Editing an antibody against ribosomal protein uL29

The target is uL29, a small protein of the large ribosomal subunit, here from a Bacteroidota bacterium. The site lies mostly on helices near its N-terminus and on the loop between them, a surface rich in histidine, glutamine and charged residues.

Target sequence: MKAEELRAYTMHELHQLLHQKRKELAELRYKNAQSPLSQAPSAIPALKKTIARILTVLNEKRHERS

Starting antibody Fv: VH: EVQLVESGGGLVQPGGSLRLSCAASGFTFSKRFMHWVRQAPGKGLEWVGLILPLFDLTIYDPKFQDRATISADNSKNTAYLQMNSLRAEDTAVYYCARPGVPNSEYWGQGTLVTVSS VL: DIQMTQSPSSLSASVGDRVTITCRASRDISGELNWYQQKPGKAPKVLIYYADSLAEGVPSRFSGSGSGTDYTLTISSLQPEDFATYYCLQLSPDGYTFGQGTKVEIK

Computed backbone of the complex, before any changes:
Amino acid sequence: MKAEELRAYTMHELHQLLHQKRKELAELRYKNAQSPLSQAPSAIPALKKTIARILTVLNEKRHERS
Amino acid sequence: EVQLVESGGGLVQPGGSLRLSCAASGFTFSKRFMHWVRQAPGKGLEWVGLILPLFDLTIYDPKFQDRATISADNSKNTAYLQMNSLRAEDTAVYYCARPGVPNSEYWGQGTLVTVSS
Amino acid sequence: DIQMTQSPSSLSASVGDRVTITCRASRDISGELNWYQQKPGKAPKVLIYYADSLAEGVPSRFSGSGSGTDYTLTISSLQPEDFATYYCLQLSPDGYTFGQGTKVEIK
């Protein structure tokens, strides 16, 4: 997911998306710890990248509020 | 112009199911959050849940989570609310809404669901 | 889960009166609260975004204030078209919660 697409969301919408993606990450980490044979090795790194992009865009919008 | 049109309301027996539709136009449907809100006759507003169709991201009020399903069909620009195990207290006008920044929030006119034997 | 307590549940007022409606959250919501007006048979209409930001086309007699857990909608001089039911809505990453509503009736 590109940062440009995330910039179209409001700060509240980005917080909702961030919260959901963090829950997904926590769930994947739990499942991966219980079943290391899971064939989703790229799922956790990809999700972390998405979360980092959301946080970057949120920080950009905070600097624009003042 | 942005429009939201709910449909699928009507009379339903207790224990039955219903599938409501919210047809959207005038914006990029898959990229906007869509909400379902209901209001029993003479009562207050009650949030049911939301969907962001792009990611199939759904969030529900816990009281509905075990019997409500919100979905979307991007090819039809339509959001859906499926409710099962209906009871008399589910009688309400059901609205869909697209919230947004100031001056970009839109609501449909609502569709009435009556649960009665 | 955030509980929203809206008061009063109803009030009677005359044209020209100052009207104050409050919402109290069960915990700090940091201004993540909107105010809505609803007339009979109509969908709700947003008045105030994020505690204090007036929506476009909404008369300036409407204002919002508050922080933390306590939020207020004020109508500085009530007009005939303002007789309606008012709701607060708390915004949260886990979902949304409406207050119970305040019916404003003509005296």

Every structure and binding outcome here is computed, and none is measured. Residues are numbered sequentially along each chain, not by an antibody scheme. Antibody positions are introduced with VH or VL, and residues without a chain label belong to the target. Each design is built on, and compared with, the current lead, initially the starting antibody.

What does VL P93L do, given that VL Pro93 in CDR-L3 rests against the target's His19? Predicted affinity increases greatly, and this becomes the current lead. The leucine lies across His15, Gln16 and His19, and its backbone hydrogen-bonds to Gln16. Elsewhere, VL Glu32 gains a hydrogen bond to His12, and VH Lys31 reaches Met1. Replacing the rigid proline probably lets the loop fit the helix more closely.

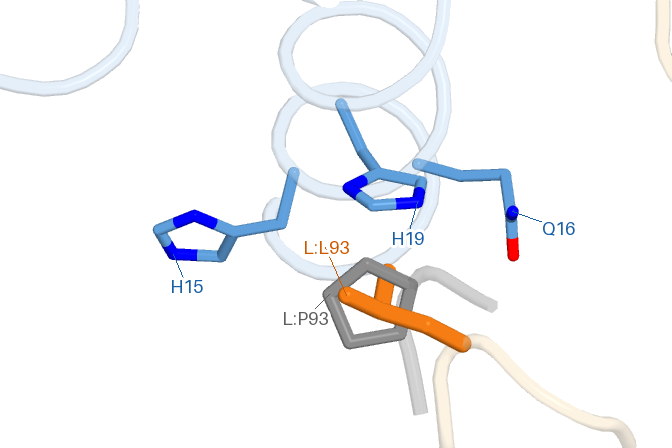
VL P93L beside His15, Gln16 and His19, with the old side chain gray, the new one orange and target residues blue. Dashes in these pictures mark polar contacts in a single prediction; some don't hold up in repeat predictions, and the text doesn't count them.

VL Glu32 in CDR-L1 both packs against His12 and hydrogen-bonds to it, so how does VL E32L fare? It is predicted to weaken binding, and the glutamate stays. Leucine only grazes His12 and cannot form the hydrogen bond. Some contacts appear elsewhere, but VH Lys31 leaves Met1 and Glu5, and VH Val101 leaves Ala8, so the cost may lie partly in this wider shift.

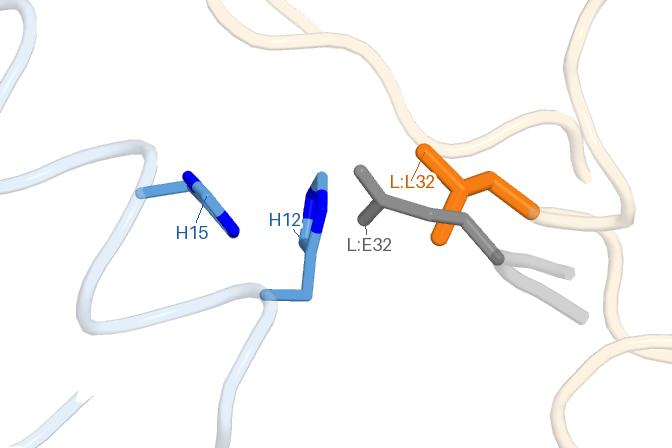
VL E32L with target His12 and His15.

What about VH V101L, which enlarges a CDR-H3 valine now touching Ala8? The edit is predicted to be neutral and is not kept. Leucine sits against Thr10 instead, apparently exchanging one small contact for another.

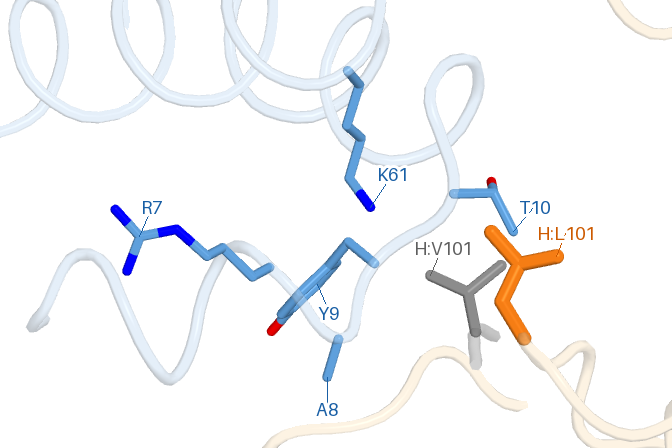
VH V101L near target Ala8, Tyr9 and Thr10.

What happens with VL L91Q+L93T, where VL Leu91 packs on His12 and VL Leu93 spans His15, Gln16 and His19? Predicted affinity hardly moves, and the current lead stands. The glutamine only brushes Thr10 and His12, while the threonine keeps just His15. The hydrogen bond from VL Glu32 to His12 and a salt bridge from VL Asp52 to Arg65 also disappear. The contacts do not explain why these losses cost so little.

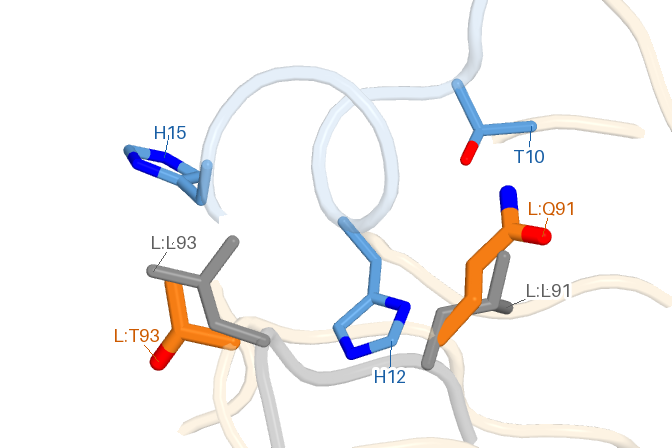
VL L91Q+L93T with Thr10, His12 and His15, the old binder laid onto the new pose.

How does VH V101T + VL S92G compare, when VH Val101 touches Ala8 and VL Ser92 in CDR-L3 only skims His12 and Gln16? This design is predicted to bind better, and both edits carry forward. The threonine packs on Thr10, and the glycine backbone hydrogen-bonds to Gln16. VH Leu52 meets Tyr9, VH Ile59 meets Gln20 and VL Tyr50 meets His12, while contacts with Met1 and Arg65 are lost. The antibody seems to settle differently on the site, though this pair alone cannot show which edit is responsible.

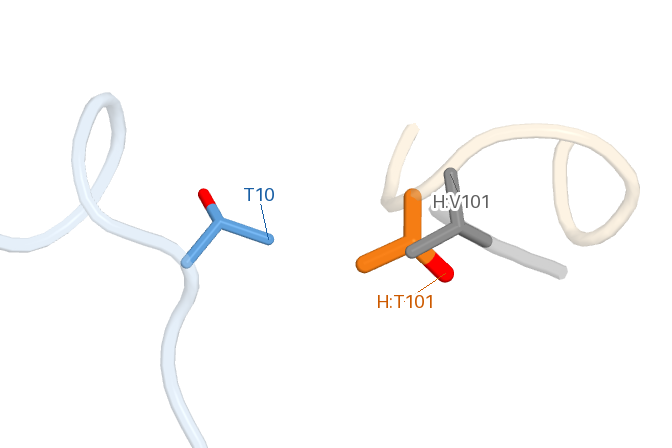
VH V101T with target Thr10, the old binder laid onto the new pose.

VH Ile59 in CDR-H2 lies against Gln16 and Gln20, so what follows from VH I59S? Predicted affinity decreases, and the isoleucine remains. Serine makes no lasting contact, and VL Asp94 loses its hydrogen bond to Gln20. Glutamine has a nonpolar stem beneath its polar tip, and serine is probably too small and polar to pack against it.

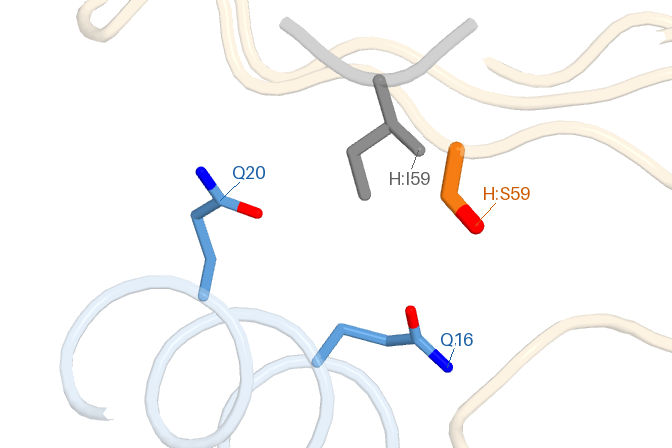
VH I59S with target Gln16 and Gln20.

What is the effect of VL Y50T, which removes a CDR-L2 ring that leans on His12? The model sees about the same binding, so the current lead is unchanged. Threonine does not reach the target. The ring may be dispensable because other VL residues also contact His12.

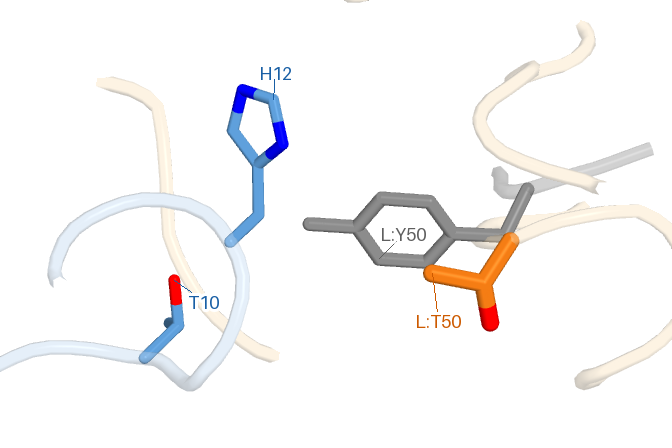
VL Y50T with target Thr10 and His12.

And VH I59K, which puts a long, charged side chain where isoleucine packs on Gln16 and Gln20? By the model, this design is less likely to bind, and it is dropped. The lysine hydrogen-bonds to Gln20 but brings its positive charge close to the target's Lys23. Both the VL Leu93 backbone and VL Asp94 lose hydrogen bonds to Gln20. Repulsion and lost packing plausibly outweigh the new bond.

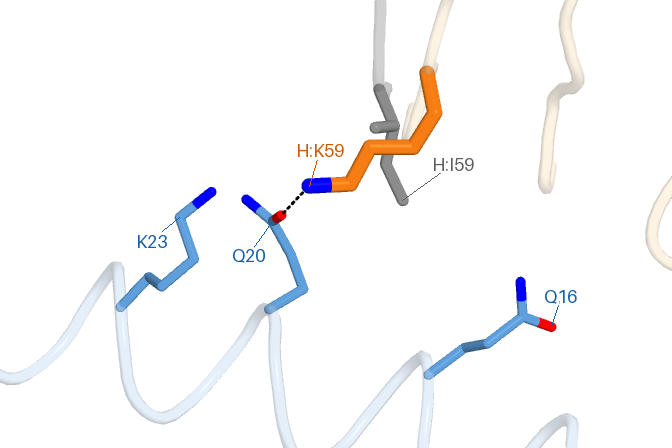
VH I59K with target Gln16, Gln20 and Lys23.

VH Leu57 in CDR-H2 also rests on Gln20, so what does VH L57P bring? It is predicted to be deleterious, and the leucine is retained. Proline holds no contact with the target. Although VH Phe33 picks up Gln16, VH Ile59 loses it, and VH Phe55 leaves Lys21. Proline probably both removes useful packing and constrains the loop.

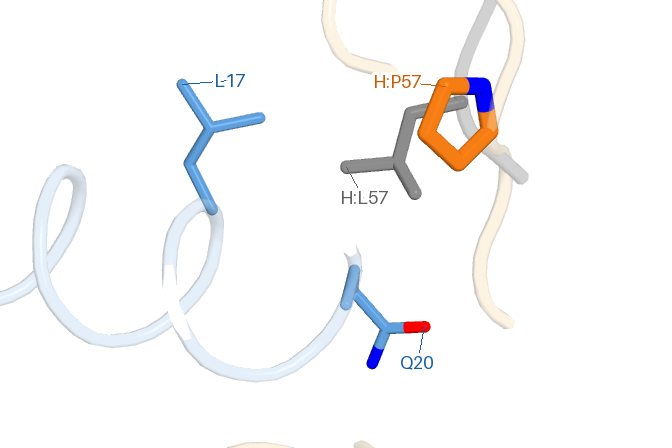
VH L57P with target Leu17 and Gln20.

What comes of VH T58I, at a CDR-H2 threonine with no steady target contact? The edit is predicted to strengthen binding and joins the current lead. Isoleucine makes no contact either, but VH Phe55 shifts its packing from Lys21 to Thr50. The benefit may be indirect, through the way the loop presents that phenylalanine.

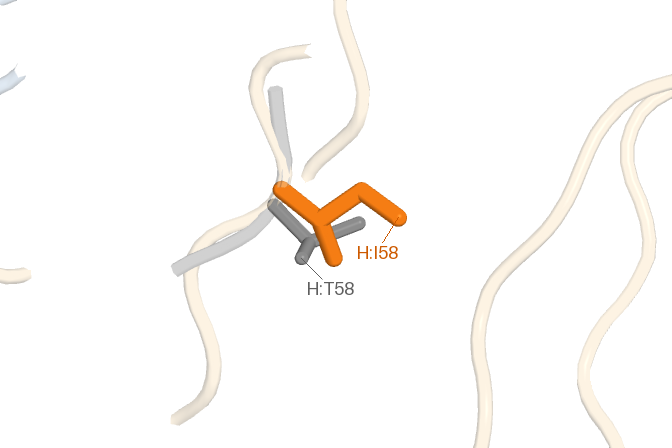
VH T58I, with no target residue close enough to draw.

How does VL E32L behave in this background, where the glutamate hydrogen-bonds to His12? This time predicted affinity is essentially unchanged, and the edit is again left out. Leucine now packs against His12, where earlier it only grazed it. That packing may offset the lost hydrogen bond, which suggests that the same edit can have different effects as the surrounding interface changes.

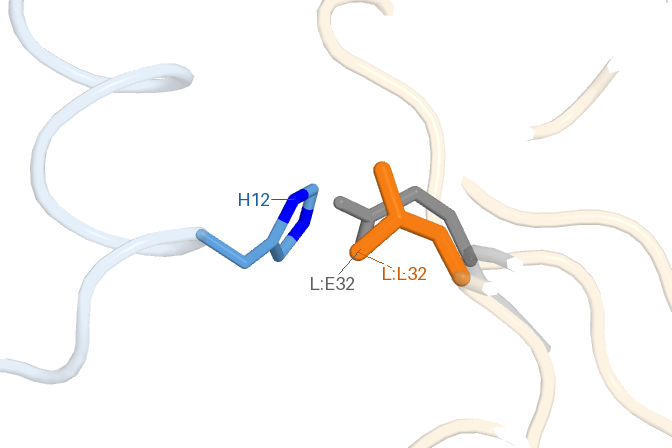
VL E32L with target His12.

What if VL G92S restores serine where the glycine backbone hydrogen-bonds to Gln16? The design is predicted to bind worse, so glycine stays. Serine makes only glancing contact with Gln16, and VL Asp94 loses its bond to Gln20. VH Lys31 leaves Glu5, and VH Phe55 returns from Thr50 to Lys21. Glycine probably allows a favorable loop shape, and this reversal suggests that it contributed to the earlier paired gain.

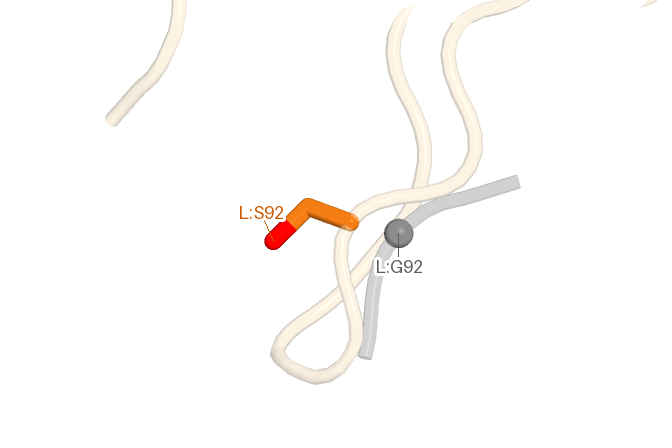
VL G92S, with no target residue close enough to draw.

What about VH E105D, shortening a CDR-H3 glutamate that has no steady contact with the target? It is predicted to be neutral and is not adopted. Aspartate keeps the charge and likewise stays clear of the target, so the interface presumably has little to respond to.

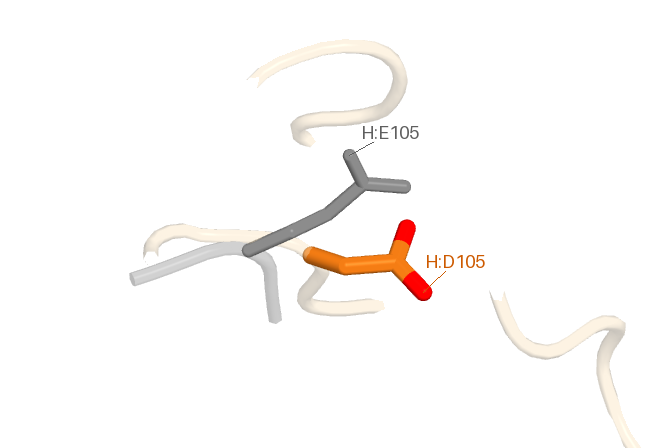
VH E105D, with no target residue close enough to draw.

VH Phe29 in CDR-H1 also makes no steady target contact, so what does VH F29V do? Predicted affinity increases, giving a new current lead. Valine does not engage the target, but VH Leu52 now packs on Leu17. This position usually faces into the antibody, and a smaller side chain may let the neighboring loops adjust, though the contacts do not establish that.

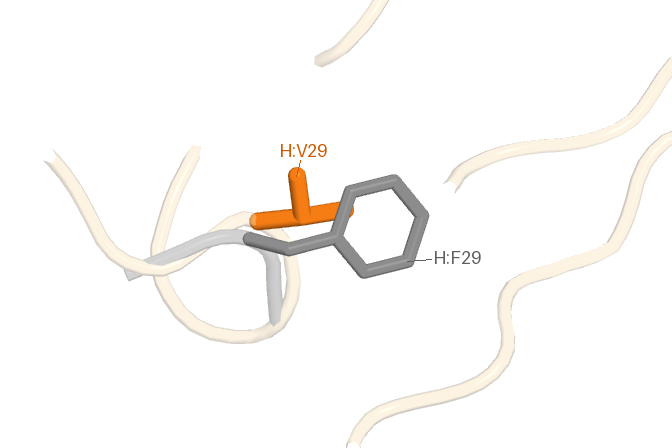
VH F29V, with no target residue close enough to draw.

How does VH I59L compare with the isoleucine that packs on Gln16 and Gln20? Binding is predicted to be much the same, and isoleucine is kept. Leucine gives up Gln16 but still lies against Gln20. Taken with serine and lysine, this suggests that the position needs nonpolar bulk beside Gln20, with some freedom of shape.

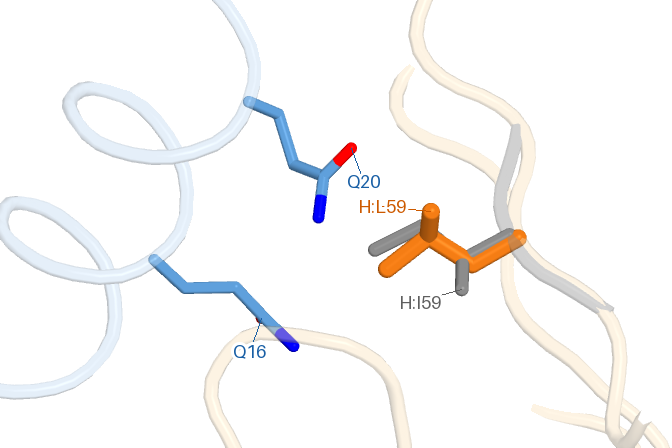
VH I59L with target Gln16 and Gln20.

What does VL L93Y change, where leucine covers His15, Gln16 and His19 and its backbone now bonds to Gln20? Predicted affinity stays level, and the current lead holds. Tyrosine preserves all of these contacts and adds His12. Since neither the larger tyrosine nor the smaller threonine in the earlier pair shifts the prediction, the original gain may owe more to removing proline, or to reaching His15, than to side-chain size.

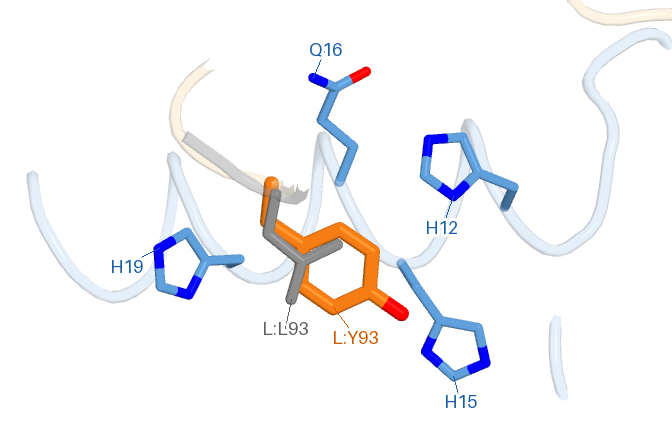
VL L93Y with target His12, His15, Gln16 and His19.

What happens with VH L50N+G100S, where VH Leu50 in CDR-H2 brushes Gln16 and VH Gly100 in CDR-H3 skims Thr10 and Glu13? Together they are predicted to be neutral, and neither is kept. Asparagine hydrogen-bonds to Gln16, while serine makes no steady contact. The new bond may only replace one that glutamine would make with water, or the edits may offset each other.

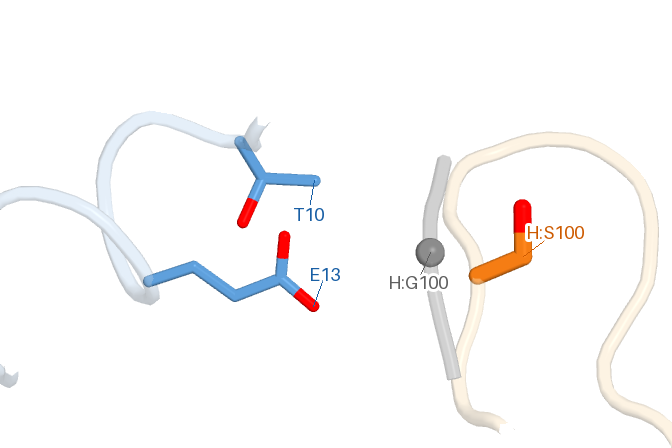
VH G100S with target Thr10 and Glu13.

The best design overall carries VH F29V+T58I+V101T and VL S92G+P93L, and it is predicted to bind far better than the starting antibody, with a confidently modelled interface.

Final sequences: VH: EVQLVESGGGLVQPGGSLRLSCAASGFTVSKRFMHWVRQAPGKGLEWVGLILPLFDLIIYDPKFQDRATISADNSKNTAYLQMNSLRAEDTAVYYCARPGTPNSEYWGQGTLVTVSS VL: DIQMTQSPSSLSASVGDRVTITCRASRDISGELNWYQQKPGKAPKVLIYYADSLAEGVPSRFSGSGSGTDYTLTISSLQPEDFATYYCLQLGLDGYTFGQGTKVEIK

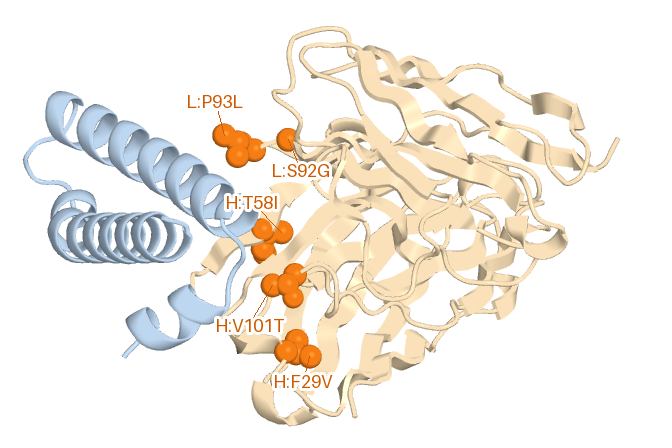
The whole final complex, with the target pale blue, the binder pale orange and side chains that differ from the start as orange spheres.

The predictions favor a binder that lays nonpolar side chains along this site and meets its polar groups with CDR-L3. In VH, Phe33, Leu52, Leu54 and Phe55 together cover the target's Lys2, Glu5, Leu6, Tyr9, Glu13, Leu17 and Thr50, and VH Lys31 forms a salt bridge with Glu5, although none of these positions is tested directly. Beside Gln20, the predictions favor leucine at VH 57 and isoleucine or leucine at VH 59. Away from the target, they favor valine at VH 29 and isoleucine at VH 58.

In VL, they favor glycine at 92 and a replacement for proline at 93, with leucine and tyrosine doing equally well against His15, Gln16 and His19. VL Asp94, also unedited, bonds to His19 and Gln20 and pairs with Lys23. His12 is surrounded by VL Glu32, Tyr50, Leu91 and Tyr96, with some room for substitution and glutamate the safer choice at VL 32.

The choices to avoid, by these predictions, are proline at VH 57 or VL 93, serine at VL 92, and either a small polar side chain or a positive charge at VH 59, close to the target's Gln20 and Lys23.